# Designing a nanobody against a cytotoxic translational repressor

The target is the cytotoxic translational repressor of a toxin-antitoxin stability system from Pseudomonadota.

Target sequence: MDRPVAGGIRITRVRTTKRFEKDYKKLPDVIKDQVDICLRLLLDDPMPGRLRFEKLNGYRNPNIYSIHVTRNHSHKLTLEIEDNVATLRRVGTHKTIDRSP

Starting nanobody, numbered sequentially along the chain: EVQLQASGGGFVQPGGSLRLSCAASGATFSIRLMGWFRQAPGKEREFVSAISLTSGNTHYYADSVKGRFTISRDNSKNTVYLQMNSLRAEDTATYYCAWQAFDPGGDLEIYWGQGTQVTVSS

Folding the sequences together gives this model.
């Protein structure tokens, strides 16, 4: 039985940006590894709970969403969603990303 | 153009083991992730396992294969392996290797190799 249309957010495509790639380039290799896995997990239906996908309060036009890259909460990644397409915004330490998503 | 050569399939009895391999060649941009998918007759292609290629130390597995399958890579080659142990009839499928990268336009794309048949039967 197919999931109802009014269910949770689905991501079917992922796009990067120059800003995201600049952030990614600065990451330690072990964090880059975890980002790459998390990008694959964004495409799962349903998205795994380990990502702690959430909408960030106070942002709209566009809405901004975040996931946790690491289990210890050290790194986060932000994205925008339109038409089931996730456009990657930032990745970095949770402090940096919370200040400037 | 990227070429993916998957091999190592075959017939095996339940409880047996197989090792699949997949080599990537011809890539013009950085591969970030390689992995395995499988498709059984009448079913959609499903994810099996993936390994990050940045350092090669991060893996993940579909729940249905955890503890039985191990993904690894050869650090001197763009080659990944899938060691499949404790095989069951429900593991019967065509296994595809794949790799993931952002294309020049910024889209995350999955590139597929040809499949290799794994048949688990008494």
């Amino acid at each position: 039985m197919d999931r109802p249309v009014a269910g949770g957010i689905r991501i079917t495509r992922v796009r990067t940006t120059k800003r995201f790639e600049k952030d990614y380039k600065k990451l330690p290799d072990v964090i880059k590894d975890q980002v790459d896995i998390c990008l694959r997990l964004l495409l799962d239906d349903p998205m795994p709970g380990r990502l702690r996908f959430e909408k960030l309060n106070g942002y709209r036009n566009p809405n901004i969403y975040s996931i946790h890259v690491t289990r210890n909460h050290s790194h986060k990644l932000t994205l925008e969603i339109e038409d089931n397409v996730a456009t990657l915004r930032r990745v970095g330490t949770h402090k940096t990303i919370d200040r400037s998503p | 153009e990227v070429q993916l050569q998957a091999s190592g399939g075959g017939f095996v009895q339940p409880g047996g083991s197989l090792r699949l391999s997949c080599a990537a060649s011809g890539a013009t941009f950085s591969i970030r992730l390689m992995g395995w998918f499988r498709q059984a007759p009448g079913k959609e292609r499903e994810f099996v396992s993936a390994i990050s290629l940045t350092s090669g130390n991060t893996h993940y597995y579909a729940d249905s294969v955890k503890g039985r399958f191990t993904i690894s890579r050869d650090n001197s080659k763009n080659t990944v392996y899938l060691q499949m142990n404790s095989l069951r009839a429900e593991d019967t499928a065509t296994y595809y290797c794949a790799w993931q990268a952002f294309d020049p336009g910024g889209d995350l794309e999955i590139y597929w190799g040809q499949g290799t048949q794994v048949t688990v039967s008494s």

All structures and binding effects described here come from computational prediction, not from experiments.

## Trial 1

Could S to T at position 55, in CDR2, give the binder a tighter hold on the target?

No, the predicted hold is looser, and the starting design remains the parent. Like serine, threonine hydrogen bonds to target D33 through both backbone and side chain, and it adds packing against target D29 and D33. These contacts do not explain the decline.

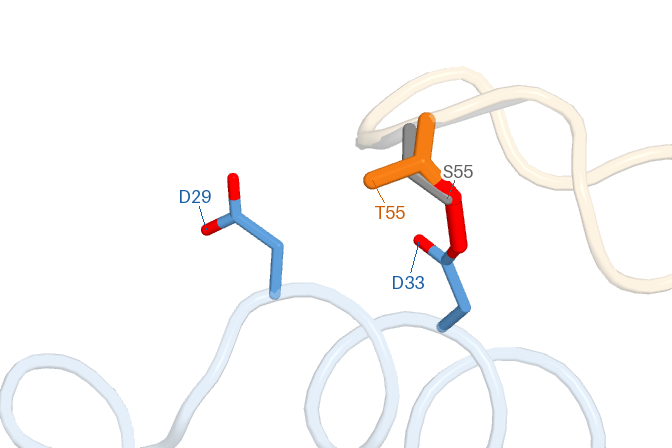
S to T at position 55, with the old side chain in gray, the new one in orange and target D29 and D33 in blue. Throughout, dashed lines are the polar contacts of just the one model drawn; the text goes by what most predictions agree on, which may be fewer bonds.

## Trial 2

How would you characterise the binding outcome of T to R at position 54, in CDR2?

Predicted binding improves, and this design becomes the parent. Threonine rests against target D29 and K32. Arginine keeps that packing, adding salt bridges to target D33 and D36 and a hydrogen bond to target Y24. Elsewhere, binder Q100 gains a hydrogen bond to the backbone of target D36. A long, positive side chain appears to suit this acidic face of the helix.

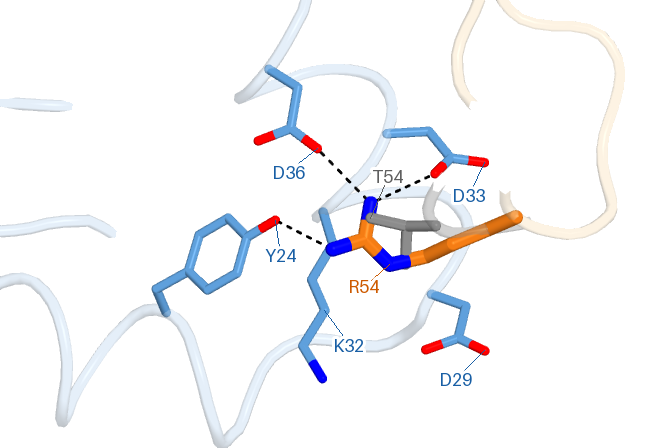
T to R at position 54, with target Y24, D29, K32, D33 and D36.

## Trial 3

Does S to E at position 52, in CDR2, confer improved recognition of the target?

No, recognition is predicted to worsen, so the parent stands. Serine touches target D33 and hydrogen bonds to it. Glutamate loses that bond and brings its negative charge up against target D33 and D36. Repulsion is the likely cost, perhaps compounded by the larger side chain.

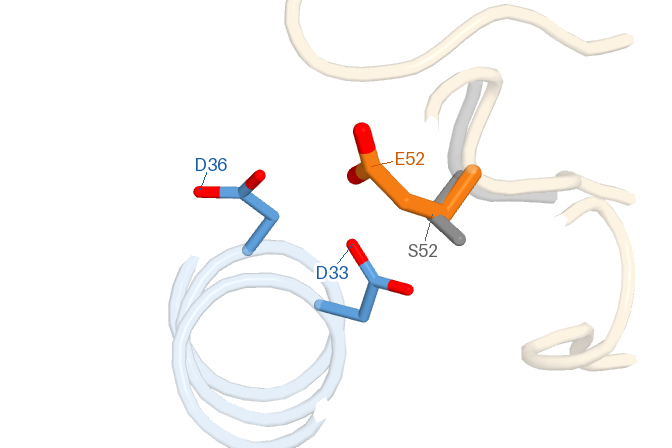
S to E at position 52, with target D33 and D36.

## Trial 4

Is binding preserved, improved or reduced following L to H at position 33, in CDR1?

Predicted binding is greatly reduced, and leucine stays. Binder L33 lies against target D36 and I37, while histidine touches these and target R40 too. Since no partner is lost, the trouble may be chemical fit: a polar, rigid ring is probably a poor replacement for leucine beside the hydrophobic I37.

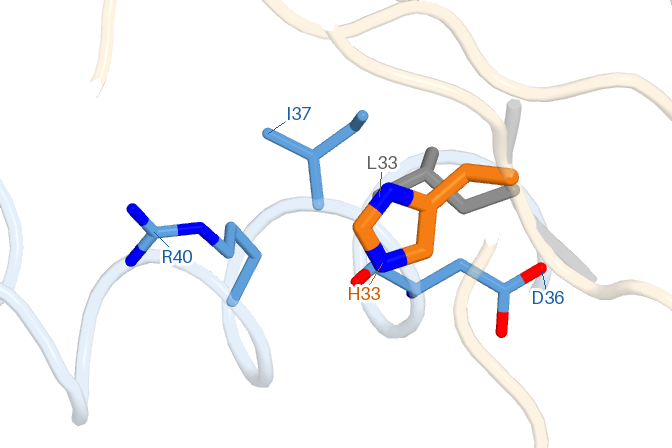
L to H at position 33, with target D36, I37 and R40.

## Trial 5

Does binding rise after R to N at position 54, in CDR2?

No, it is predicted to fall, so the parent keeps R54. Asparagine still packs against target D29 and K32 and hydrogen bonds to target Y24. With target D33 and D36, however, neutral hydrogen bonds replace the salt bridges. As arginine also outperforms the uncharged threonine, its positive charge, perhaps together with its reach, seems to be what matters.

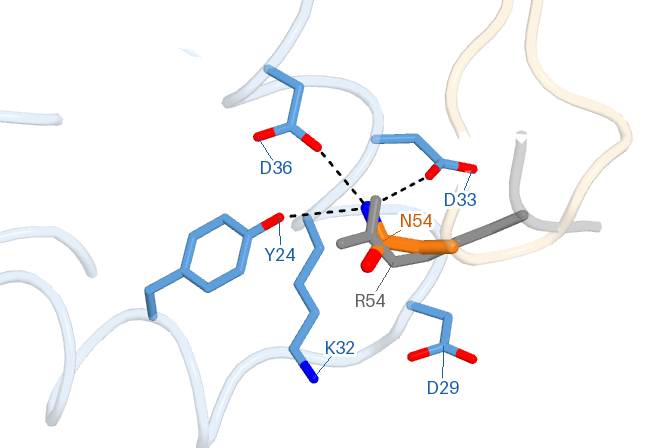
R to N at position 54, with target Y24, D29, K32, D33 and D36.

## Trial 6

Could L to F at position 33, in CDR1, tighten the binder's hold?

No, the modelled hold is looser, and the parent is unchanged. Phenylalanine keeps leucine's contact with target D36 but trades target I37 for R40. Hydrophobic character alone is apparently not enough. Both rings tried here fare worse than leucine, which suggests that a flexible, aliphatic side chain fits this part of the helix better.

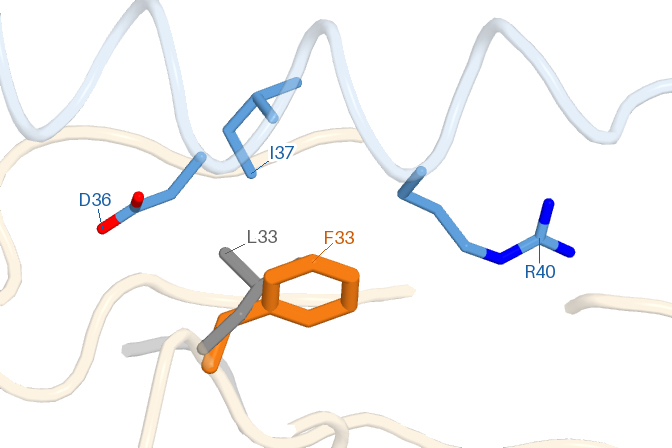
L to F at position 33, with target D36, I37 and R40.

## Trial 7

What is the binding outcome of D to E at position 107, in CDR3?

Binding is predicted to improve, and E107 joins R54 in the parent. Aspartate and glutamate both form salt bridges with R13 and R15 on a target strand, but the packing shifts from R15 to R13. The charge is the same, so the longer side chain may simply sit more comfortably along the strand.

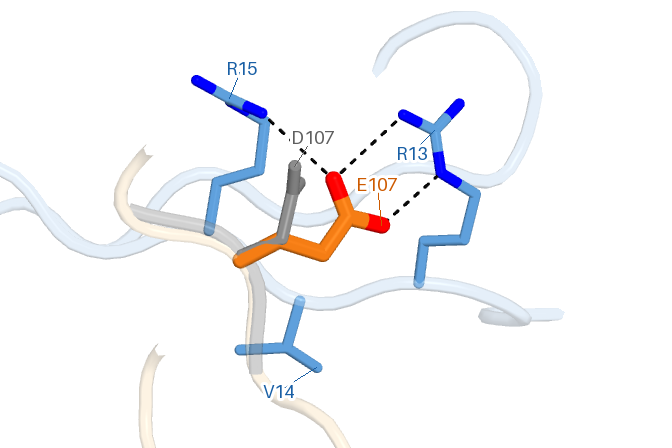
D to E at position 107, with target R13, V14 and R15.

## Trial 8

Does R to V at position 32, in CDR1, improve recognition of the target?

No, predicted recognition worsens sharply, and the substitution is dropped. In the parent, binder R32 forms salt bridges with target E21 and D36 and leans on target Y24 and D36. Valine makes no lasting contact, presumably because it is short and uncharged.

Elsewhere, binder F47 loses its packing against target R40, while binder S52 loses packing and S55 a hydrogen bond with target D33. A new contact between binder I110 and target L43 does not make up the difference.

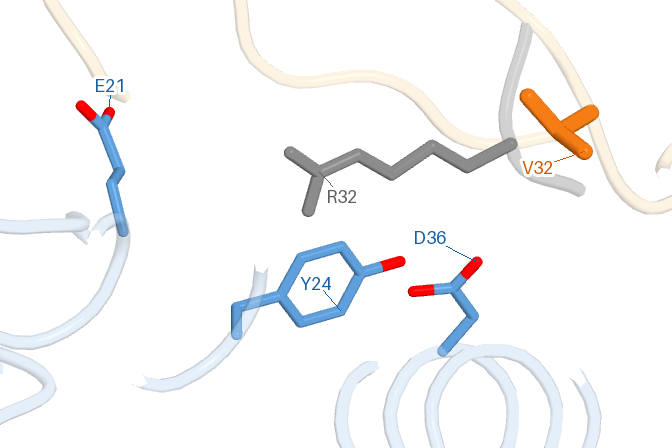
R to V at position 32, with target E21, Y24 and D36.

## Trial 9

Following S to G at position 52, in CDR2, is binding preserved, improved or reduced?

It is improved in the prediction, and G52 is carried into the parent. Glycine gives up serine's hydrogen bond to target D33 and only grazes that residue, but the backbone of binder R54 gains a hydrogen bond to it. Removing the side chain may let the loop settle better against the helix, a reading that also fits the poor result with the larger glutamate.

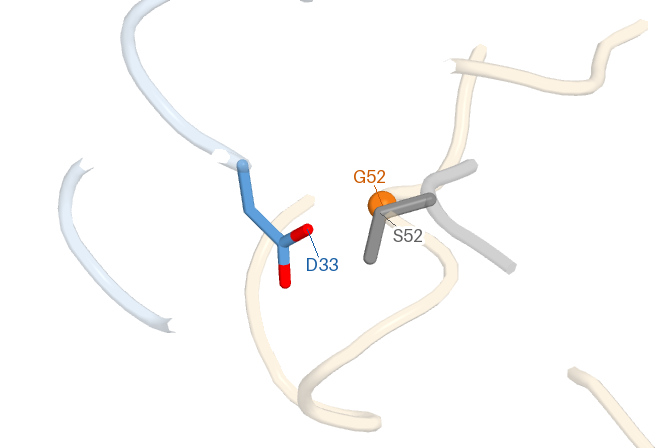
S to G at position 52, with target D33.

## Trial 10

Can you determine whether binding rises after E to L at position 107, in CDR3?

Predicted binding stays about level, so the parent keeps E107. Leucine loses the salt bridges to target R13 and R15 and packs against R15 in place of R13. Meanwhile, binder E109 picks up a salt bridge to target R13. That may compensate, or the charge at position 107 may contribute little in the first place.

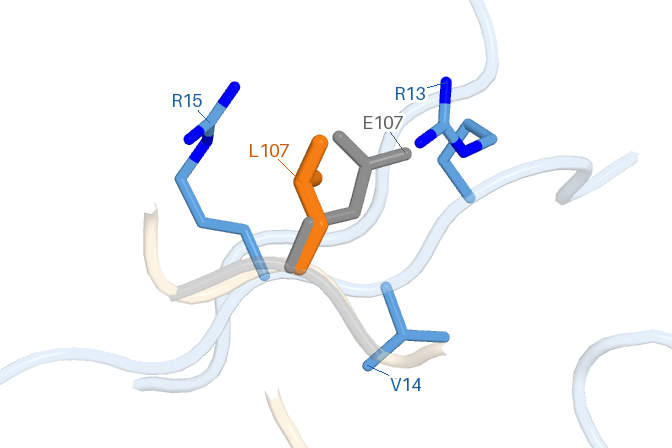
E to L at position 107, with target R13, V14 and R15.

## Trial 11

Could L to N at position 108, in CDR3, give the binder a firmer grip?

No, the predicted grip is far weaker, and leucine is retained. Binder L108 makes a backbone-to-backbone hydrogen bond with target V14 and nestles against target V14 and L39. Asparagine keeps the V14 contacts but no longer reaches L39, and its polar amide probably suits this hydrophobic patch poorly.

Other contacts shift as well. For example, binder F102 gains packing against target V14, while binder Q100 loses its hydrogen bond to the backbone of target D36.

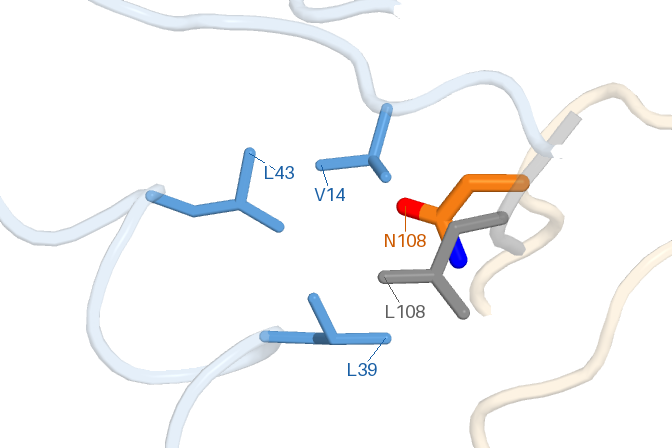
L to N at position 108, with target V14, L39 and L43.

## Trial 12

How would you describe binding after E to R at position 107, in CDR3?

Predicted binding is essentially unchanged, and the parent stands. The salt bridges to target R13 and R15 disappear, and arginine lies against R15 despite their like charges. Binder F102 also loses contact with target L88. These contacts do not explain why so little changes. With glutamate, leucine and arginine faring alike, the earlier gain over aspartate seems unlikely to depend on charge.

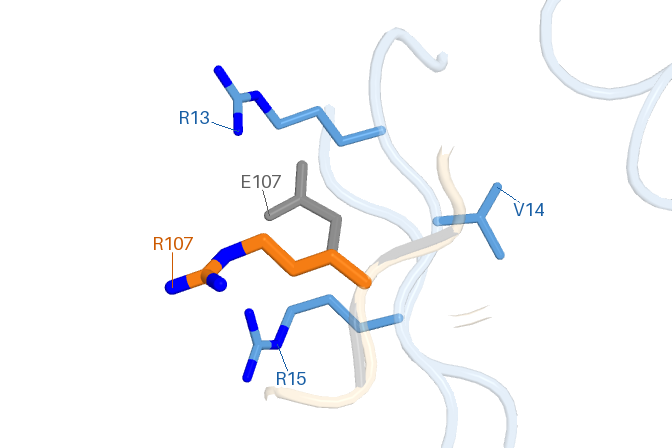
E to R at position 107, with target R13, V14 and R15.

## Trial 13

Does L to G at position 108, in CDR3, help the binder recognise the target?

No, predicted recognition is much worse, and L108 stays. Leucine pairs with the backbone of target V14 and covers target V14 and L39. The glycine variant cannot be placed reliably on the target, so its contacts are unknown. Together with the asparagine result, this suggests that the hydrophobic side chain anchors CDR3.

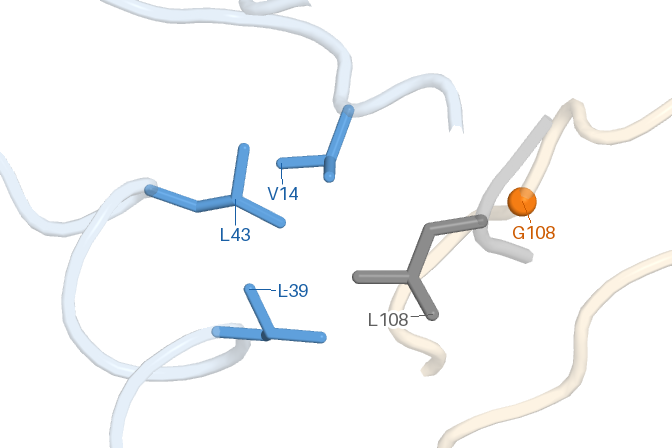
L to G at position 108, with target V14, L39 and L43.

## Trial 14

Is binding preserved, improved or reduced by Q to Y at position 100, in CDR3?

Computed binding is reduced, so the parent keeps Q100. Glutamine hydrogen bonds to the backbone of target D36, whereas tyrosine touches and hydrogen bonds to target R40. Binder R32 and E107 gain contacts, but binder F37, Y60 and F102 lose their packing against target R40, R50 and L88, respectively. The bulky ring may win its own contacts at the expense of the wider fit.

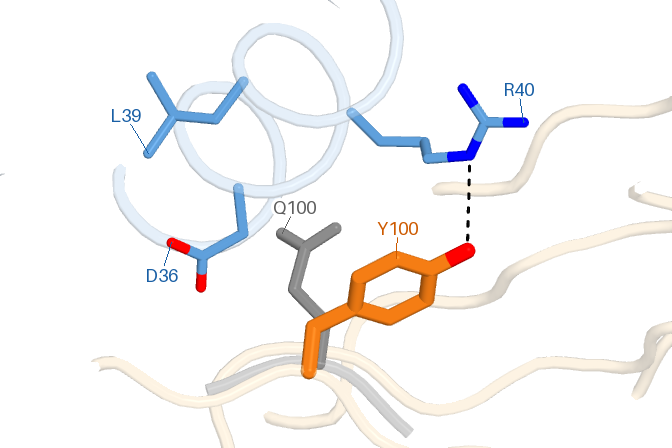
Q to Y at position 100, with target D36, L39 and R40.

## Trial 15

Does binding rise after G to E at position 106, in CDR3?

No, it is expected to fall, and glycine is retained. The backbone-to-backbone hydrogen bond with target T16 survives, and glutamate adds packing against that residue. However, binder F102 loses contact with target L88. A side chain here may alter a loop shape that glycine adopts easily.

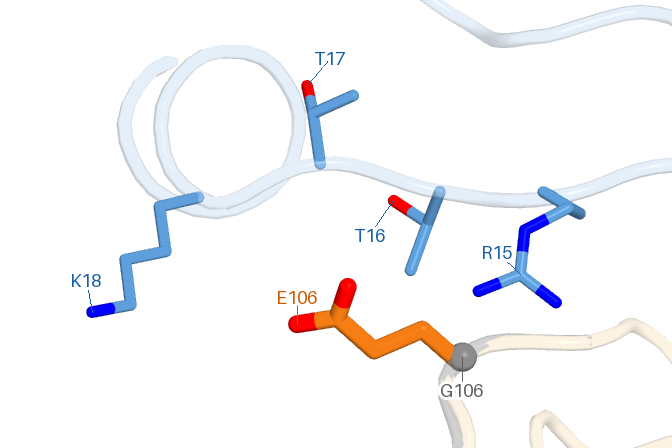
G to E at position 106, with target R15, T16, T17 and K18.

## Trial 16

Could G to P at position 105, in CDR3, give the binder a tighter hold?

No, the predicted hold loosens, and the substitution is not kept. The glycine backbone hydrogen bonds to target R15, while proline has no consistent contact with the target. Binder F102 gains packing against target V14, and binder Y60 loses it against target R50. Proline's ring restricts the backbone and probably disfavors the geometry that the hydrogen bond needs.

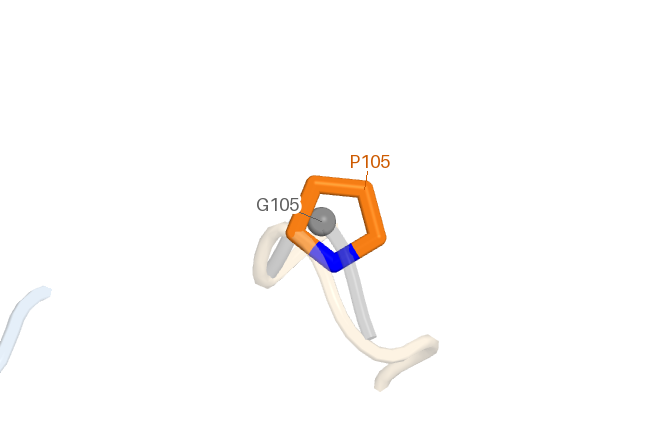
G to P at position 105, with no target residue near enough to be drawn.

## The final design and what the target wants

The best design carries T to R at position 54, D to E at position 107 and S to G at position 52. It is predicted to bind far better than the starting nanobody, and its interface is modelled with confidence.

Final sequence: EVQLQASGGGFVQPGGSLRLSCAASGATFSIRLMGWFRQAPGKEREFVSAIGLRSGNTHYYADSVKGRFTISRDNSKNTVYLQMNSLRAEDTATYYCAWQAFDPGGELEIYWGQGTQVTVSS

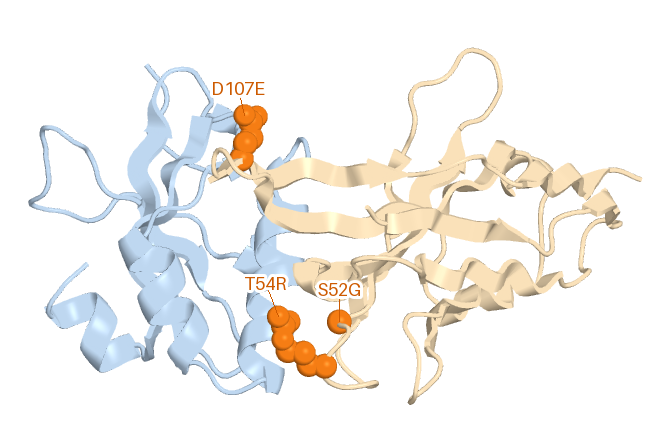
The whole final complex, with the target in pale blue, the binder in pale orange and the side chains that differ from the start as orange spheres.

Facing the target's acidic helical surface, the predictions favor long, positive side chains: binder R32 reaches target E21, and binder R54 pairs with target D33 and D36. Nearby on the binder, they prefer glycine at position 52, serine over threonine at 55, leucine over a ring at 33 and glutamine over tyrosine at 100. Binder F37, F47, T58 and Y60 add packing around target I37, R40 and L41, though none of them is varied here.

Along the target strand, the predictions favor a hydrophobic leucine at binder position 108, against target V14 and L39, and glycines at 105 and 106, whose backbones bond to target R15 and T16. Binder F102, also unvaried, packs alongside them. Position 107 is tolerant: glutamate improves on aspartate, but leucine and arginine do about as well as glutamate.

The largest predicted losses come from valine at binder position 32, histidine at 33, and asparagine or glycine at 108. The predictions also argue against glutamate at 52 or 106, a neutral replacement for R54, and proline at 105.